Scientist: The target is an HPr family phosphocarrier from Bacillota: MIVRELEVLNELGFHSRVACRITRSAGEFQSSVHVKKNGQSFDLKNVTGVMMANAKHGDVVTVEIEGPDEEAAAAAMEKLFAEKFGER

The starting nanobody, numbered sequentially along its chain, is: EVQLVESGGGLVQPGGSLRLSCAASGRISSSYIFGWFRQAPGQEREFVALIRLRDGSTDYSDSAKGRFTISRDNAKNTVYLQMNSLKPEDTGVYFCAALDTEDPDKDYWGQGTQVTVSS

The predicted pose of the binder on its target:
Amino acid sequence: MIVRELEVLNELGFHSRVACRITRSAGEFQSSVHVKKNGQSFDLKNVTGVMMANAKHGDVVTVEIEGPDEEAAAAAMEKLFAEKFGER
Amino acid sequence: EVQLVESGGGLVQPGGSLRLSCAASGRISSSYIFGWFRQAPGQEREFVALIRLRDGSTDYSDSAKGRFTISRDNAKNTVYLQMNSLKPEDTGVYFCAALDTEDPDKDYWGQGTQVTVSS
Repeated sequence: MIVRELEVLNELGFHSRVACRITRSAGEFQSSVHVKKNGQSFDLKNVTGVMMANAKHGDVVTVEIEGPDEEAAAAAMEKLFAEKFGER
Repeated sequence: EVQLVESGGGLVQPGGSLRLSCAASGRISSSYIFGWFRQAPGQEREFVALIRLRDGSTDYSDSAKGRFTISRDNAKNTVYLQMNSLKPEDTGVYFCAALDTEDPDKDYWGQGTQVTVSS
């Protein structure tokens, strides 16, 4: 299992378009990808769950990745967060 | 299989209040989280509030904190959103959603109810 602390850098945080981009990226991997926030785990492969995570600009979220391709999945999540999900 | 029906939307003046209801039918277990979302014209759908059925705990967006309260009536399988101190920026379609935390591929959405806050 890989654990990463990732900062939400885009202005609007986890709204529906961001949720779609996250789920598309996470869905390319066999590994499970979850975000932990406020004692709740949300599956980053589910658009509704991503939005319910309620992550905002400036939040640091814990992303847990586990599976056969977990190293590639973690790298993809790090890049996606660092690129602000393609937003400002 | 869960069906969600929202009600309680309408036209209200700034500073006013509305109470939205989300009536759930079907089999609901304690593993579900219910949430409210909203979408204004030309905007992305955004989170407003959630309630976890397992322990009744809640979470709110920054814009909702202090003004909105999510609650439930266990006897009626109904989740509510009490919206106070409404502002024009709260205008939008409000959707109820349910997510099974034990099967996150099973999520359900209502058709939405319009809330309009007009000065």

Colleague: Every structure and binding outcome here is a computed prediction, with no assay behind it.

Scientist: What does D to S at position 105, in the binder's CDR3, do?

Colleague: Predicted binding is stronger, and this design becomes the template for further substitutions. The aspartate only grazes target N46 and serine makes no lasting contact, so the contacts don't explain the gain.

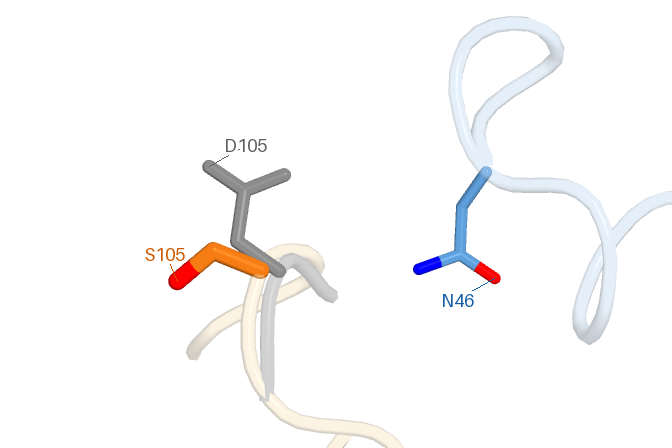
D to S at position 105 near target N46, with the old side chain gray, the new one orange and target residues blue. The close-ups each come from a single predicted structure, whose polar contacts are dashed; only those that persist from model to model count as bonds in the text.

Scientist: And next door, P to S at position 104?

Colleague: It strengthens predicted binding and joins the template. Like proline, serine rests against target D43 and hydrogen-bonds through its backbone to target N46. It also hydrogen-bonds to D43, which proline's ring cannot do, and that probably helps.

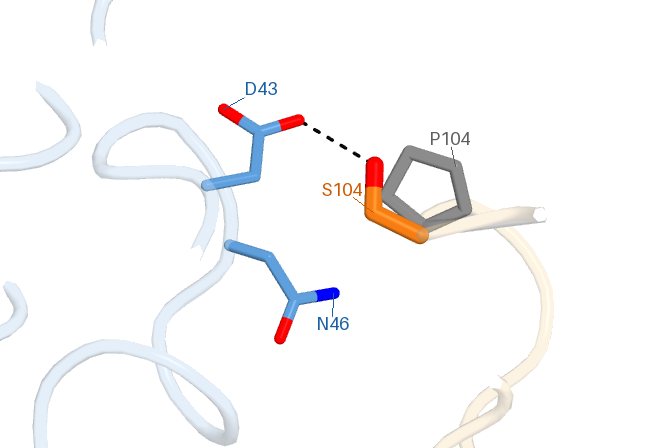
P to S at position 104, with target D43 and N46.

Scientist: What about S to L at position 104?

Colleague: Binding is predicted to be weaker, so serine stays. Leucine lies against target S41 and F42 but abandons D43, while binder D107 loses its hydrogen bond to target N46. Nonpolar contact seems a poor trade for those polar ones.

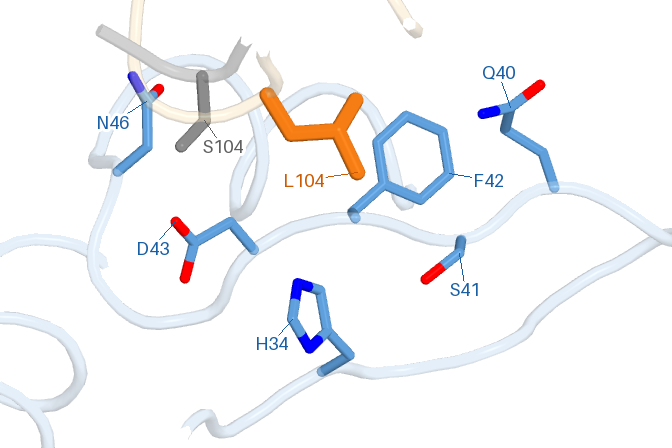
S to L at position 104, with target S41, F42, D43 and N46.

Scientist: In CDR1, what comes of G to R at position 35?

Colleague: Much weaker predicted binding, with no reliable placement on the target. Glycine just brushes target M52, and there is probably no room for a long, charged side chain.

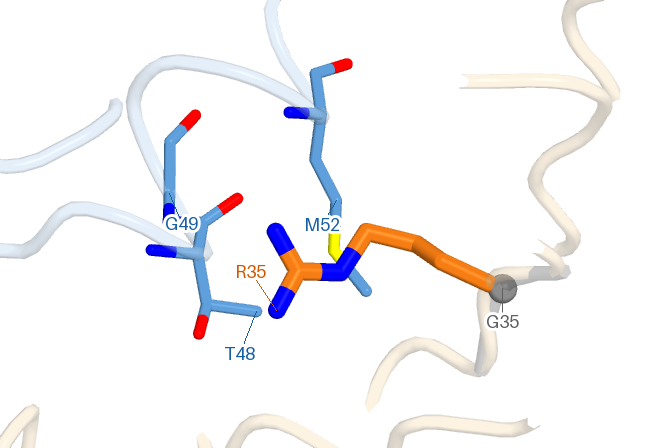
G to R at position 35, overlaid on the template's pose, with target T48, G49 and M52.

Scientist: How about A to V at position 97, at the start of CDR3?

Colleague: Predicted binding is stronger, and valine is kept. Both residues only skim target T48 and M52, so the effect may be indirect. Binder F37 gains contact with target T48, and binder D59 forms a salt bridge with target K37, although binder R45 and W109 lose hydrogen bonds to the target.

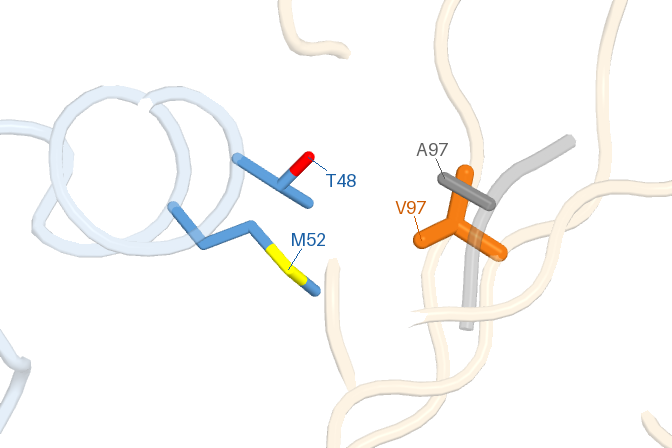
A to V at position 97, with target T48 and M52.

Scientist: In CDR2, L to I at position 50?

Colleague: That weakens predicted binding, and the template keeps leucine. Both sit against target M52, so the contacts offer no clear reason. Isoleucine's branch near the backbone may fit less comfortably.

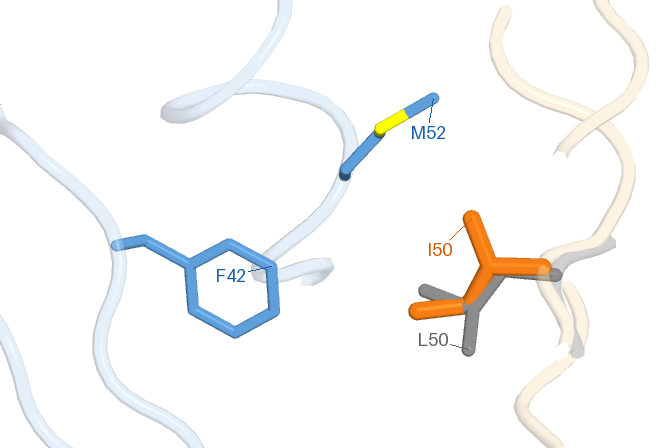
L to I at position 50, with target F42 and M52.

Scientist: What happens with F to P at position 34, in CDR1?

Colleague: Predicted binding is far weaker, and no dependable complex emerges. Phenylalanine hardly reaches target M52, so its role is probably structural. Proline removes both the aromatic ring and a backbone hydrogen-bond donor, which could disturb the nanobody's fold.

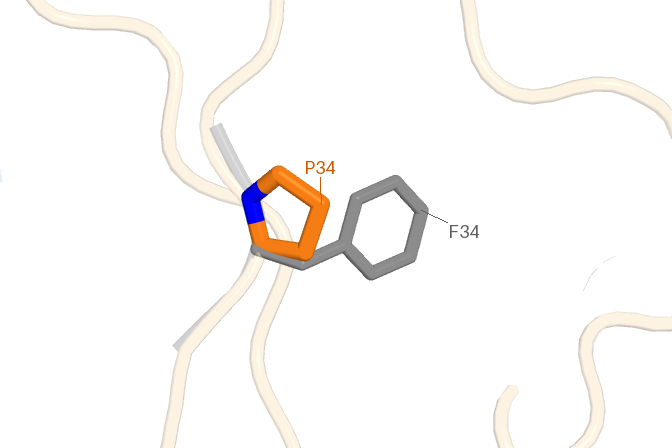
F to P at position 34, overlaid on the template's pose, with no target residue close enough to draw.

Scientist: Suppose CDR3 takes T to I at position 101 and S to P at position 104.

Colleague: The pair gives weaker predicted binding. Threonine's contact with target Q40 gives way to isoleucine's glancing one with S41, and proline forfeits the hydrogen bond to target D43. That agrees with the earlier preference for serine, but either substitution could contribute.

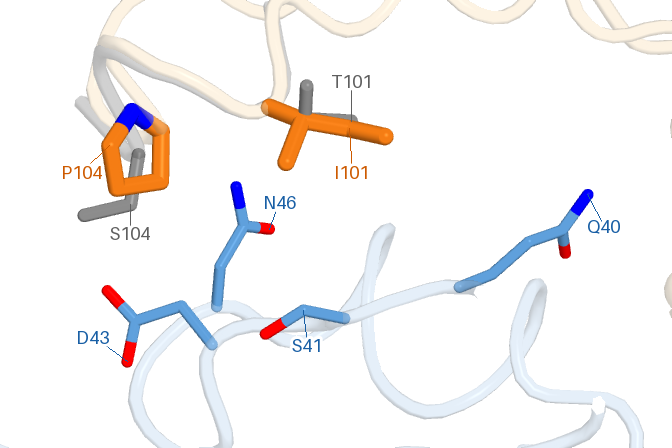
T to I at position 101 and S to P at position 104, with target Q40, S41, D43 and N46.

Scientist: And I to V at position 33, in CDR1?

Colleague: Predicted binding is essentially unchanged, so isoleucine remains. Valine keeps contact with target Q40 and swaps F42 for M52, while binder L99 picks up target F42. Neighboring hydrophobic side chains seem able to share this surface.

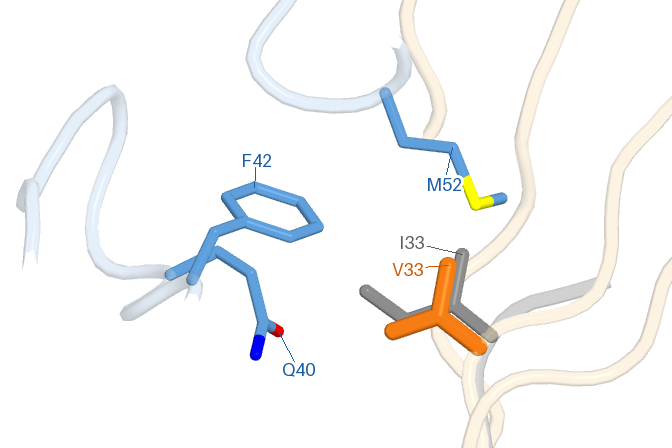
I to V at position 33, with target Q40, F42 and M52.

Scientist: What does D to L at position 59 do in CDR2?

Colleague: It makes predicted binding much weaker. Aspartate has a salt bridge with target K37 and a hydrogen bond to target N54. Leucine can form neither and only grazes target Q40, F42 and M52, suggesting that this spot needs polar chemistry.

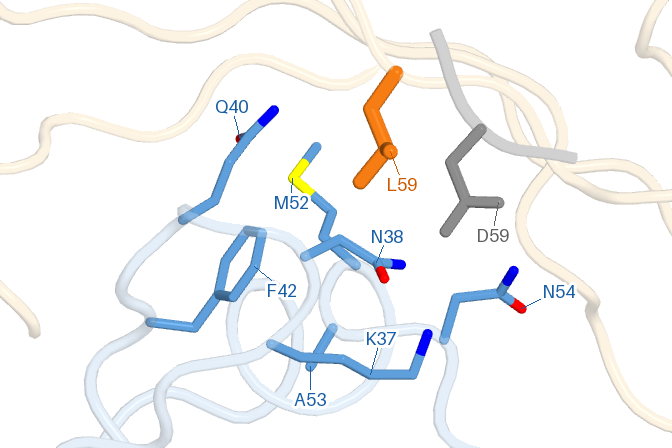
D to L at position 59, with target K37, Q40, F42, M52 and N54.

Scientist: In CDR3, D to S at position 107?

Colleague: The design is predicted to bind far more weakly. Aspartate hydrogen-bonds to target N46 and T48, whereas serine merely rests against T48. It is probably too short to stand in for the carboxylate.

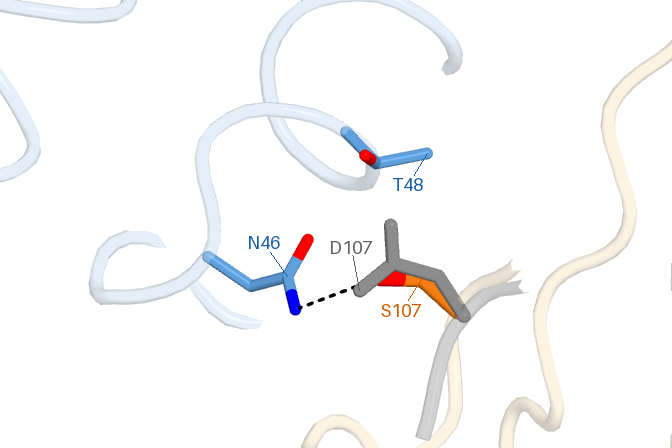
D to S at position 107, with target N46 and T48.

Scientist: Back in CDR1, what about G to D at position 35?

Colleague: Predicted binding is much weaker, and the binder finds no convincing orientation. Since both charges fare badly in place of the glycine near target M52, crowding or burial of a charge is a likelier cause than its sign.

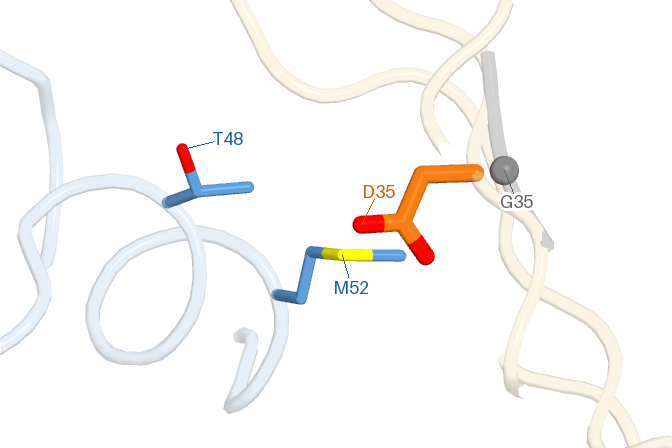
G to D at position 35, overlaid on the template's pose, with target T48 and M52.

Scientist: How does T to Y at position 101 fare with S to T at position 104?

Colleague: Together they give far weaker predicted binding. Threonine preserves serine's contacts with target D43 and N46, but position 101 moves from target Q40 to S41. Binder I33 also loses target Q40, and binder D107 its bond to target N46. The bulky ring may displace the loop, though neither substitution is isolated.

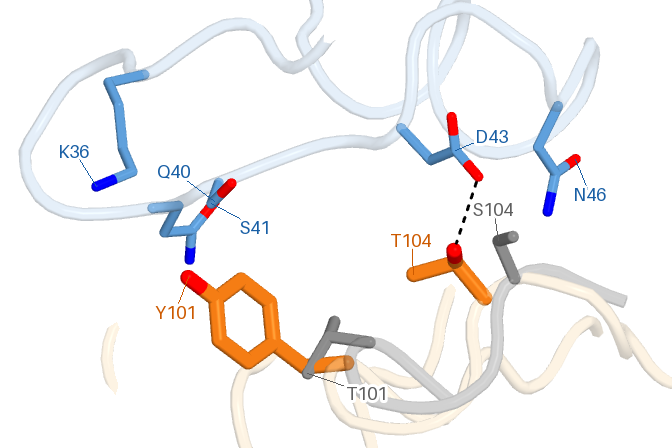
T to Y at position 101 and S to T at position 104, with target Q40, S41, D43 and N46.

Scientist: And T to D at position 101 with S to N at position 104?

Colleague: Weaker predicted binding, so the template stands. Aspartate only skims target Q40 and S41, and asparagine bonds to the backbone of target D43 instead of its side chain. Either shift could account for the loss.

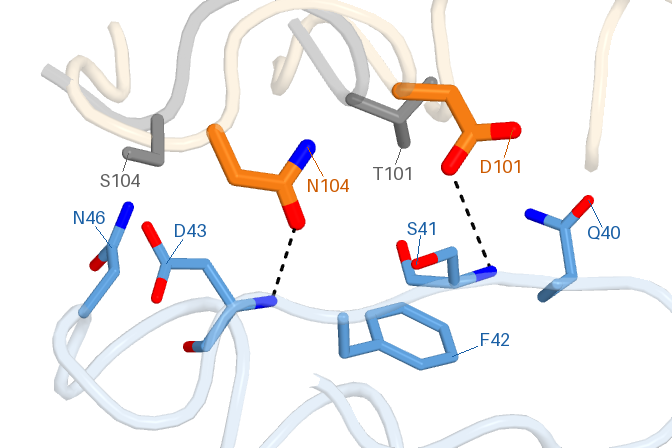
T to D at position 101 and S to N at position 104, with target Q40, S41, D43 and N46.

Scientist: In CDR2, what about L to Y at position 50 with R to T at position 52?

Colleague: Predicted binding is stronger, and both enter the template. Tyrosine retains leucine's contact with target M52, extends over Q40 and F42, and hydrogen-bonds to N38. Threonine touches target Q40 as arginine does, and the backbone of binder T58 gains a bond to target N38. A ring with a polar tip plausibly suits this mixed surface, but the credit belongs to the pair.

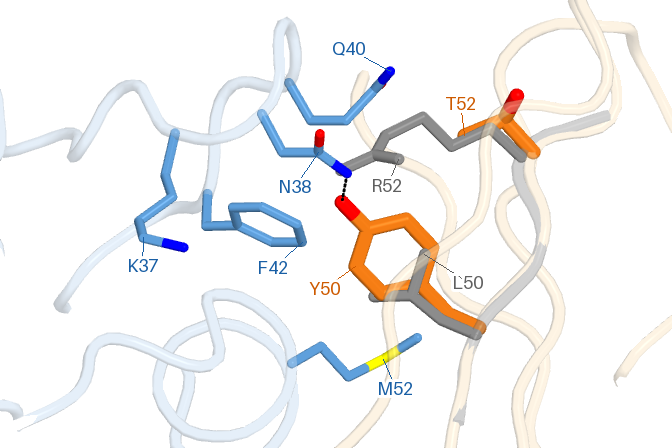
L to Y at position 50 and R to T at position 52, with target N38, Q40, F42 and M52.

Scientist: What follows from V to H at position 97?

Colleague: Far weaker predicted binding, without a trustworthy bound arrangement. Valine lies at the fringe of target T48 and M52, in a space that may be too tight for histidine's ring.

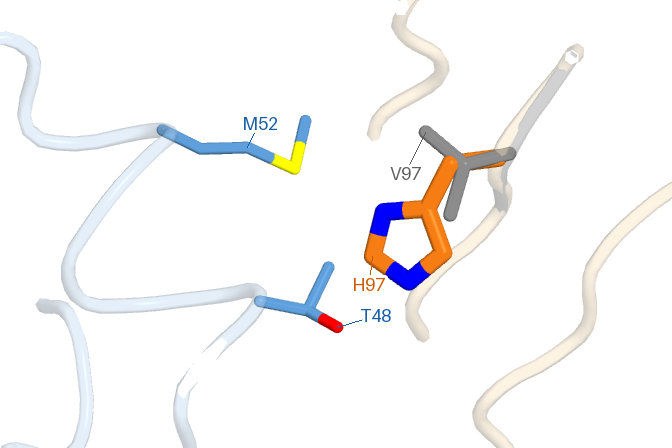
V to H at position 97, overlaid on the template's pose, with target T48 and M52.

Scientist: And V to S at position 97 with D to E at position 107?

Colleague: Predicted binding stays about level, and neither is adopted. Serine brushes target T48 and M52 as valine does, and glutamate keeps aspartate's hydrogen bonds to target N46 and T48. The carboxylate seems to matter more than its exact reach, although the substitutions could offset each other.

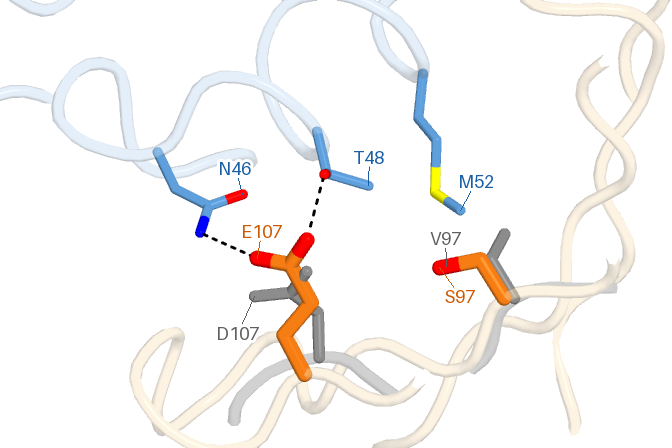
V to S at position 97 and D to E at position 107, with target N46, T48 and M52.

Scientist: Which design is best overall?

Colleague: The one carrying Y50, T52, V97, S104 and S105, whose predicted binding is far stronger than the starting nanobody's: EVQLVESGGGLVQPGGSLRLSCAASGRISSSYIFGWFRQAPGQEREFVAYITLRDGSTDYSDSAKGRFTISRDNAKNTVYLQMNSLKPEDTGVYFCVALDTEDSSKDYWGQGTQVTVSS

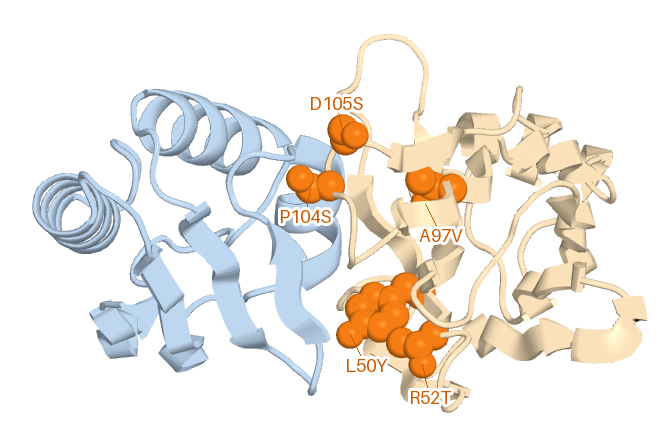
The final complex, with the target pale blue, the binder pale orange and side chains that differ from the start as orange spheres.

Scientist: So what does this target want from a binder?

Colleague: The predictions favor hydrophobic and aromatic cover for target M52 and nearby F42 and M51, supplied by binder I33, F37, F47, Y50 and L99, with Y50 accompanied by T52.

Around that patch they favor matched polar groups: aspartate at binder position 59 for target N54, serine at 104 for target D43, and a carboxylate at 107 for target N46 and T48. Binder E44 and D62 form salt bridges with target R17 and K56, though no substitution tests them.

On the binder, they also favor glycine at 35, a compact residue such as valine at 97, and serine over aspartate at 105. They argue against charged side chains at 35, proline at 34, histidine at 97, and trading the hydrogen bonds at 59 or 104 for nonpolar bulk.